Scientist: Let's start with the surface the binder covers. The target is the ribosomal silencing factor RsfS from Lawsonella, and the site is a greasy, aromatic patch on strands and loops, edged with charged residues and flanked by a short helix. The binder is an 85-residue minibinder made of helices. Structures and binding outcomes alike are computer predictions here, not measurements.
Target sequence: MTASANAIEIATWAAQAADSKKADNIRILDVSERLAITDCFVIASADNERQVNAIVDGVEEALLKHKVKPVRREGGKEGRWILIDFVDVVVHVQHADEREFYGLDSLWKDCPEISWGSAVDAVTAGDAVEAEATEG
Starting binder sequence: NRREELRRALAVMEESDDYEPVLMYARLLVFSSLPRAEVEAVRRSGEFTLESLRSMLESSDSVSAETRELIEEGLRIVERRAREQ

Computed backbone of the complex, before any changes:
């Protein structure tokens, strides 16, 4: 894995912030060997545009508490696909339909995925049995 | 595998009617294909427009013919979507 420790820490904070805003399918990818501009992508999605915007705002707010500010933000105000560039980490937040259609994370599937821990992981280990029971 | 992923991205770009996602994919093609120093210089300027992407491609001597063709195909898709806006 070639992403810097600092980039991994920033990516982890962004993923945890996205999780706190109820983002779906949060992934951290080490893209450092394939992209010259950054070390990590964080990819997350939500079912509606307001939640996409809320996730973006939550990520920016959380990283600001760590003195990490974005250098640019791109994407339409419609909340379909927003990119936040933190230099060593780029965060992509997409409406779920756009994520499925464009397959952004599939484009980087050969890149290493970095594990991250939510505040709930230790508790969730016991709760994972409950989630499986929803199958019917 | 990287080339297959980029070609798949081009196919999705071709099927999309949306300008911004297509431009984002074109940037990924450029940024993953050009030397770090050239990409970092553009990053410092903050100019990630279609014009800046073309300028990077035109000024680079390091891009293989295959890679140049992929990037040019992506840029043509972007241009087509821009006209359809």
What holds the starting design in place?

Colleague: In the model, helix 2 of the binder lies across the middle. Its M24 and Y25 rest on the target's W81, and L28 reaches the target's F41 and W108. Helix 1 meets the target's F101 and Y102, while helix 3 runs along A36, I37 and D85.

Scientist: The first variant is R2M+Y25S. What do those residues do beforehand?

Colleague: R2, at the start of helix 1, sits near the target's R34, a like charge. Y25, in helix 2, lies against W81, Y102 and L107 and hydrogen-bonds to the backbone of Y102. The variant is predicted to bind much more weakly, so the starting design stays the best design so far. The model gives no trustworthy placement for the new residues. Serine is probably too small to replace the tyrosine ring, though R2M changes alongside it.

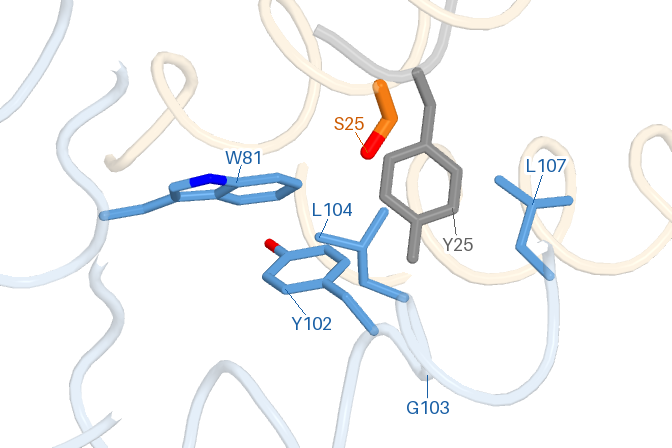
Close-up of Y25S, with the old side chain in gray, the new one in orange and the target's W81, Y102, G103, L104 and L107 in blue. In every panel, a dashed line is a polar contact in that particular model; the text counts only contacts that most of the models share.

Scientist: Next is R8Q+M24R, again on the starting design.

Colleague: R8, in helix 1, is close to the target's K109, another like charge. M24 lies against the target's E74 and W81. With both mutations, binding is predicted to be much weaker, and the starting design is kept. No reliable contacts can be read. One possible reason is that arginine brings a charge to a spot where a greasy side chain met W81.

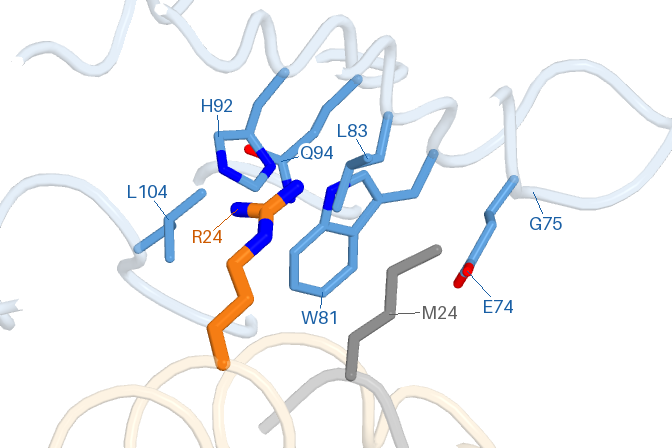
Close-up of M24R, laid onto the earlier design's pose, with the target's E74, G75, W81, L83, H92, Q94 and L104.

Scientist: And R36Q+R43E, both in helix 3?

Colleague: R36 hydrogen-bonds to the backbone of the target's S32 and A36. R43 does the same at I37 and V87, forms a salt bridge with D85, and sits near R72, a like charge. This variant is predicted to bind more weakly, though the drop is not among the large ones. It isn't carried forward. The new contacts are unclear, but glutamate near D85 would likely swap attraction for repulsion.

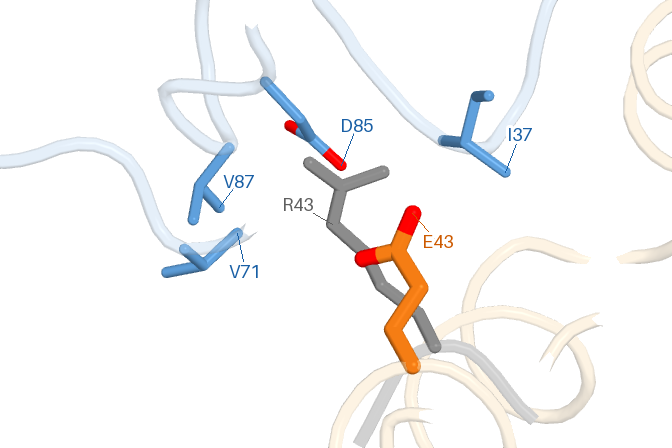
Close-up of R43E, with the target's I37, V71, D85 and V87.

Scientist: R2L+M24I keeps both new residues greasy. How does it do?

Colleague: The old contacts are the ones already described: R2 near R34, and M24 on E74 and W81. The prediction is much weaker binding, and the starting design remains the best. The model offers no dependable pose, so the contacts can't explain the result. Isoleucine is greasy too, so greasiness alone may not be enough at position 24; its branched shape differs from methionine's.

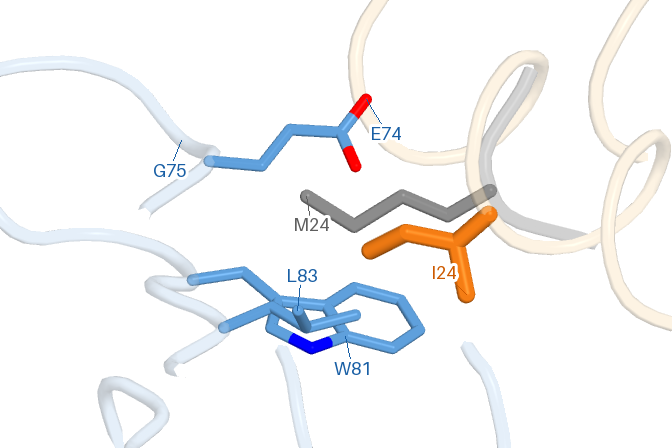
Close-up of M24I, with the target's E74, G75, W81 and L83.

Scientist: Then V12I+R43Y. V12 is in helix 1, against the target's F101 and Y102, and R43 has the D85 salt bridge. What happens?

Colleague: It is predicted to bind much more tightly, and it becomes the best design so far. Y43 gives up the salt bridge but keeps a hydrogen bond to D85, rests on I37, D85 and V87, and bonds to R72 through its own backbone. I12 still touches Y102 but no longer F101. Elsewhere, E5 now leans on R34 and W108, and E40 on I37. The likely reason is that an aromatic ring suits the greasy I37 and V87 while removing a positive charge near R72. V12I's share is unknown.

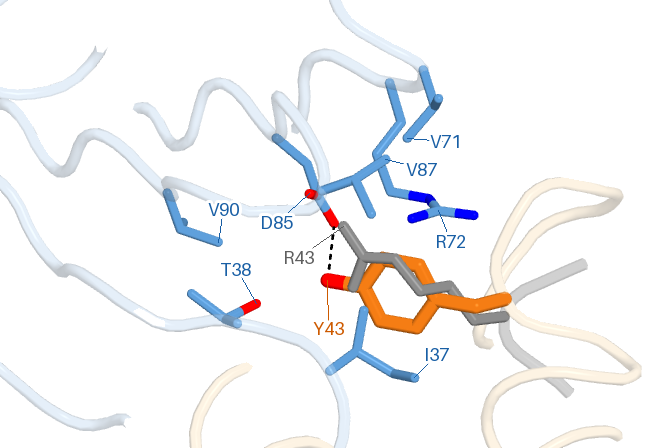
Close-up of R43Y, with the target's I37, T38, V71, R72, D85, V87 and V90.

Scientist: From that new best, A9Q+F31A.

Colleague: A9, in helix 1, only grazes the target's L107. F31, in helix 2, is joined to A36 backbone to backbone. The variant is predicted to bind much more weakly and is dropped. Its pose is too uncertain to show why. Alanine could still make a backbone bond in principle, so the loss may lie in the missing ring or in A9Q.

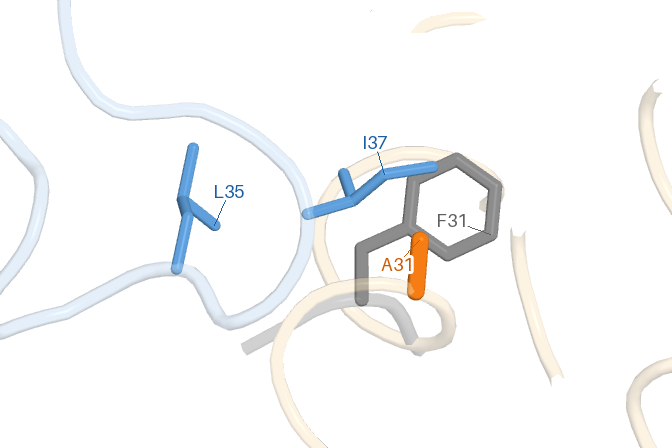
Close-up of F31A, with the target's L35 and I37.

Scientist: E5D+E40D shortens two acids without changing their charge. Does that matter?

Colleague: E5, in helix 1, forms a salt bridge with R34 and lies against W108; E40, in helix 3, rests on I37. Predicted binding falls sharply, and the best design so far is unchanged. D5 keeps the salt bridge but loses W108, and D40 has no lasting contact. Y43 also loses its backbone bond to R72 and its contact with V87. Aspartate is one carbon shorter, which probably costs reach at both positions.

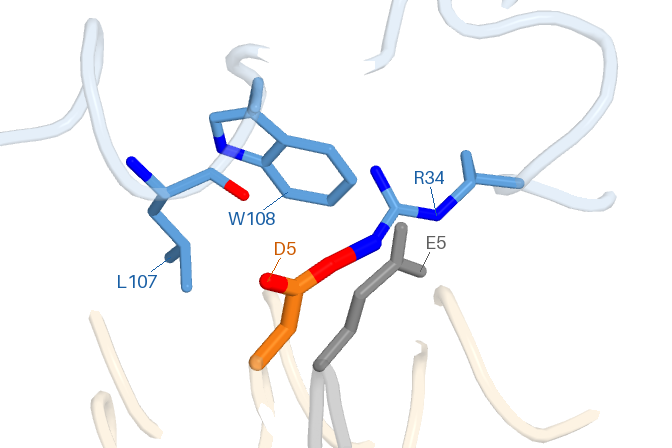
Close-up of E5D, with the target's R34, L107 and W108.

Scientist: What about E5Q+E20D?

Colleague: E5 has the R34 and W108 contacts just described, and E20, in helix 2, brushes the target's G75 and G76. This too is predicted to bind much more weakly, and it is set aside. The new contacts can't be read with confidence. Glutamine has no charge, so it can't form a salt bridge with R34, which may be part of the cost.

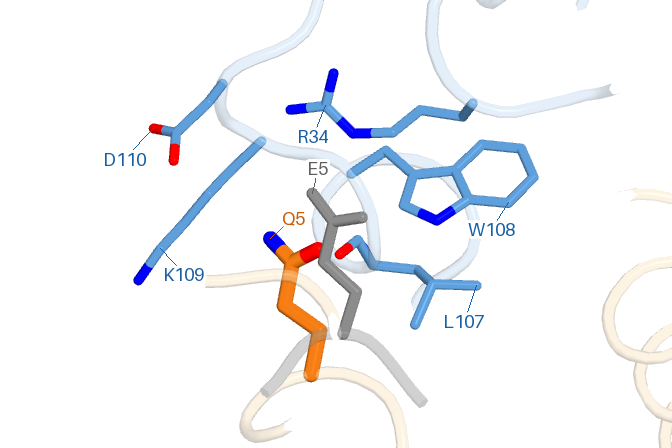
Close-up of E5Q, laid onto the earlier design's pose, with the target's R34, L107, W108, K109 and D110.

Scientist: Now E15R+F48L. E15 is in helix 1, just touching F101, and F48 is in a loop, lying against R72.

Colleague: That pair is predicted to bind more tightly, a plain gain rather than a large one, and it is the new best design so far. The R15 side chain hydrogen-bonds to the backbone of F101, and L48 still rests on R72. V39 loses its touch on A36. The new hydrogen bond is the likeliest source of the gain, but the two mutations aren't separated.

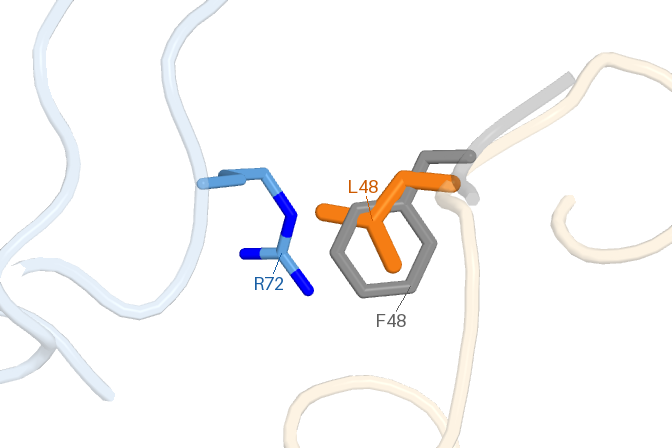
Close-up of F48L, with the target's R72.

Scientist: On top of that, L34Y+R36M?

Colleague: L34, in a loop, barely reaches A36. R36 hydrogen-bonds to the backbone of A36 and lies along A36 and I37. The variant is predicted to bind much more weakly, so it goes no further. M36 still covers A36 and I37 but can't make the hydrogen bond, which may be what hurts. Y34 reaches no further than leucine did, and bonds from R8 to L107 and from F31 to A36 also disappear.

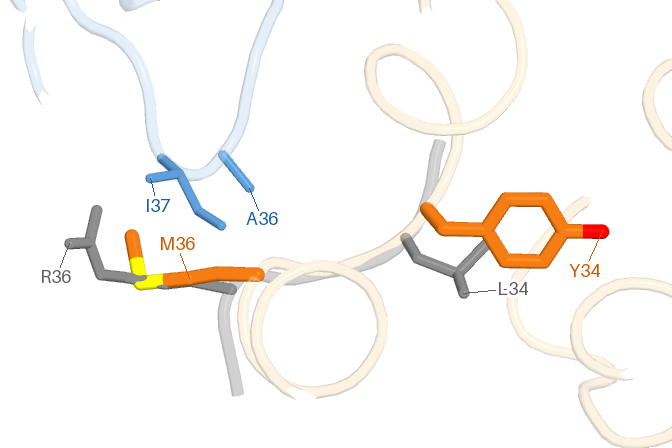
Close-up of R36M and L34Y, with the target's A36 and I37.

Scientist: R2D+Y25I puts an acid beside R34 and a greasy residue at 25.

Colleague: Before the change, R2 is a like charge near R34, and Y25 has W81, Y102, L107 and its hydrogen bond to the Y102 backbone. Predicted binding is much weaker, and the best design so far stands. D2 does gain a salt bridge with R34. I25, however, keeps only W81 and Y102, losing L107 and the hydrogen bond. Isoleucine has neither ring nor hydroxyl, which probably outweighs the new salt bridge.

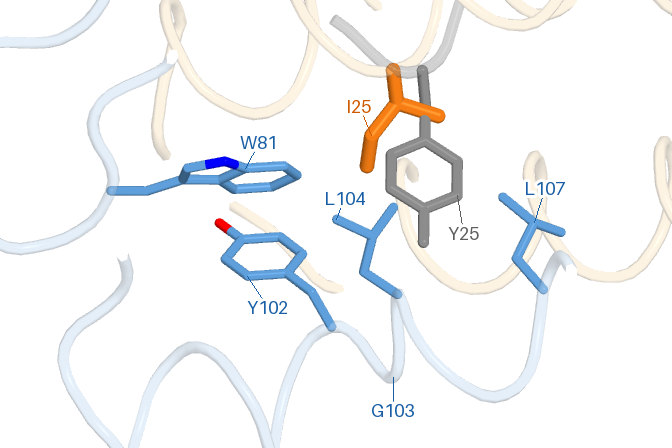
Close-up of Y25I, with the target's W81, Y102, G103, L104 and L107.

Scientist: E5D comes back, this time as E5D+E20A.

Colleague: E5 still pairs with R34 and rests on W108, while the E20 side chain now hydrogen-bonds to the backbone of G76. The variant is predicted to bind more weakly, by a moderate margin, and is not adopted. D5 again holds R34 but not W108, and A20 touches nothing steadily. Alanine can't make the side-chain hydrogen bond, so either mutation could be responsible.

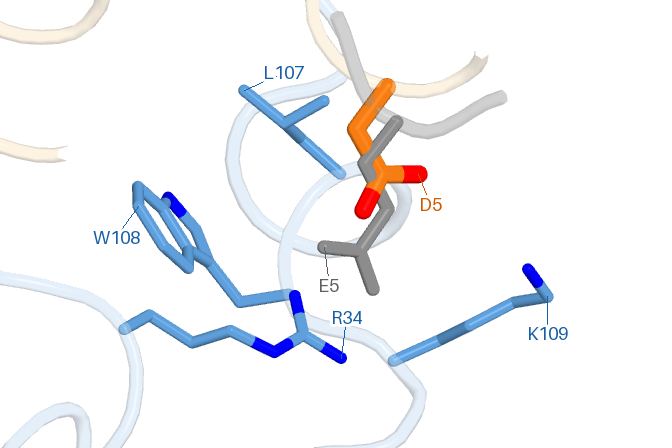
Close-up of E5D, with the target's R34, L107, W108 and K109.

Scientist: And R15A+S32T?

Colleague: R15 has its hydrogen bond to the F101 backbone, and S32, at the end of helix 2, lightly touches R34 and L35. Binding is predicted to be much weaker, and R15 and S32 stay. A15 only grazes F101, while T32 gains a contact with L35. Losing the R15 hydrogen bond is the simplest explanation, though S32T isn't ruled out.

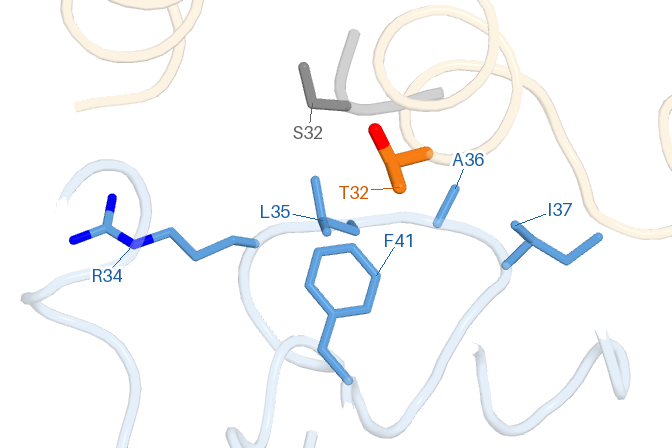
Close-up of S32T, with the target's R34, L35, A36, I37 and F41.

Scientist: E5F+E40P changes both acids to uncharged residues.

Colleague: E5 holds R34 and W108, and E40 rests on I37. The prediction is much weaker binding, with no change to the best design so far. The binder shifts on the target. F5 lies against R34, L107 and W108 but has no salt bridge, and P40 finds no steady contact. Proline also tends to disrupt helices, which may contribute here.

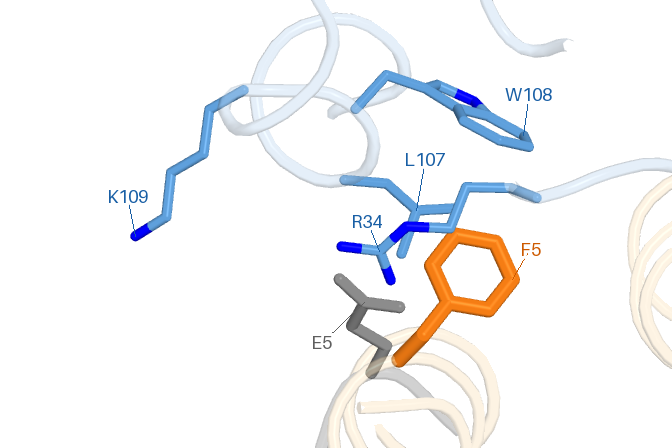
Close-up of E5F, with the target's R34, L107, W108 and K109.

Scientist: E5A+L28E?

Colleague: E5's contacts are as before, and L28, in helix 2, sits among the target's L35, F41 and W108. This variant is predicted to bind much more weakly and is rejected. No pose is reliable enough to read. A charge among those greasy residues is a likely problem, and alanine at 5 can't pair with R34.

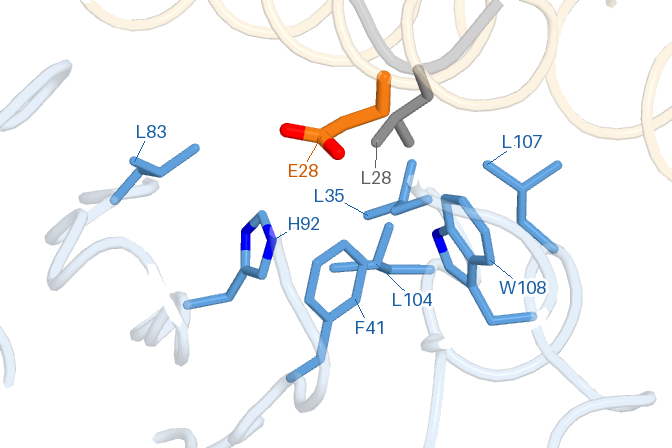
Close-up of L28E, with the target's L35, F41, L83, H92, L104, L107 and W108.

Scientist: L28K+G46E tries the opposite charge at 28.

Colleague: L28 has the same greasy neighbors, and G46, in a loop, bonds to R72 through its backbone. Predicted binding again drops sharply, and the variant is discarded. The model can't place the new residues convincingly. Lysine is charged as well, so the inference from L28E still fits, but G46E may share the blame.

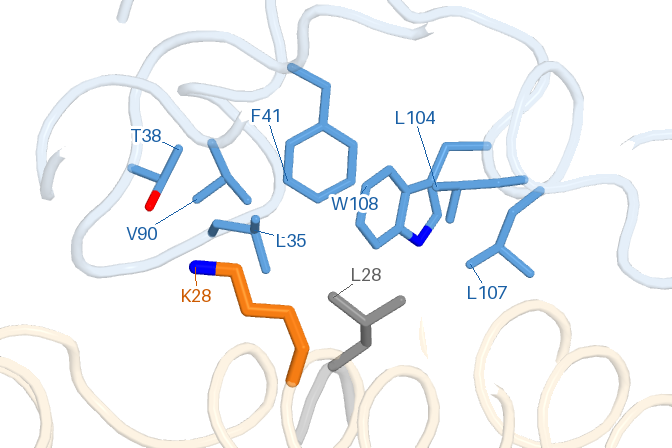
Close-up of L28K, laid onto the earlier design's pose, with the target's L35, T38, F41, V90, L104, L107 and W108.

Scientist: And E5F+F31E?

Colleague: E5 pairs with R34 and rests on W108; F31 has its backbone bond with A36. The variant is predicted to bind much more weakly, leaving the best design so far in place. There is no dependable pose. Phenylalanine at 5 can't form the salt bridge, but F31E may matter just as much.

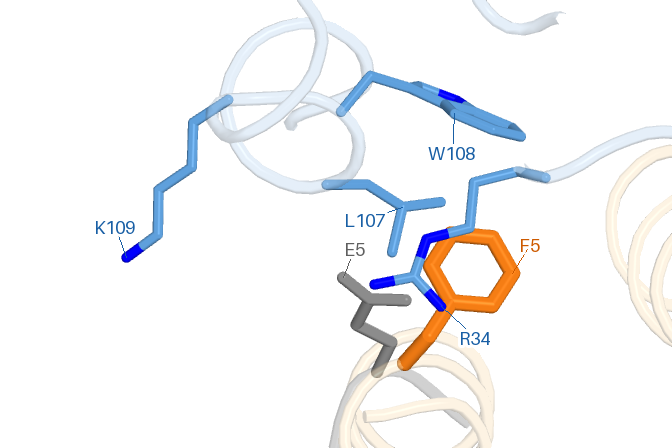
Close-up of E5F, with the target's R34, L107, W108 and K109.

Scientist: So which design is the overall best?

Colleague: The one carrying V12I+R43Y and E15R+F48L, which is predicted to bind much more tightly than the start.
Final binder sequence: NRREELRRALAIMERSDDYEPVLMYARLLVFSSLPRAEVEAVYRSGELTLESLRSMLESSDSVSAETRELIEEGLRIVERRAREQ

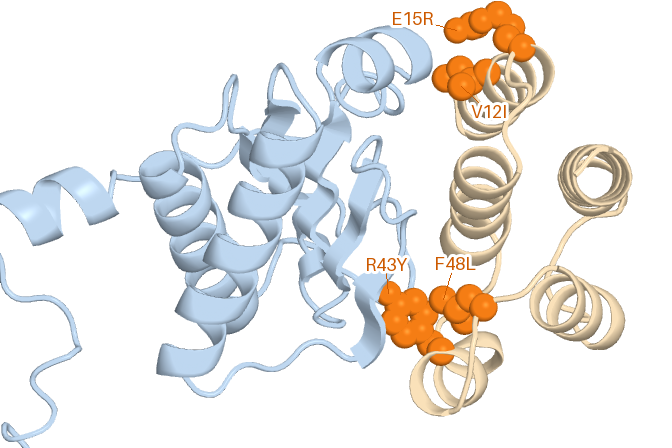
The whole final complex, with the target in pale blue, the binder in pale orange and the side chains that differ from the start as orange spheres.

Scientist: What does this target want from a binder?

Colleague: Since every variant pairs two mutations, these are leanings. At the center, the predictions favor tyrosine at 25, with both ring and hydrogen bond, and uncharged, greasy side chains at 24 and 28, with methionine preferred to isoleucine at 24. At the rim, they favor glutamate at 5, long enough to pair with R34 and still touch W108: D, Q, A and F all appear in weaker variants. Hydrogen bonds to the target's backbone also seem worth keeping, from R15 to F101, E20 to G76 and R36 to A36. At 43, tyrosine suits I37, V87 and D85 better than arginine or glutamate does, as far as paired mutations can show.

Scientist: And what should a designer avoid?

Colleague: Charges at 28, an acid facing D85, and trimming side chains that reach the target's backbone. Also, don't count on one new contact to rescue a variant: D2 gains a salt bridge and F5 gains greasy contact, yet both variants are predicted to bind much more weakly.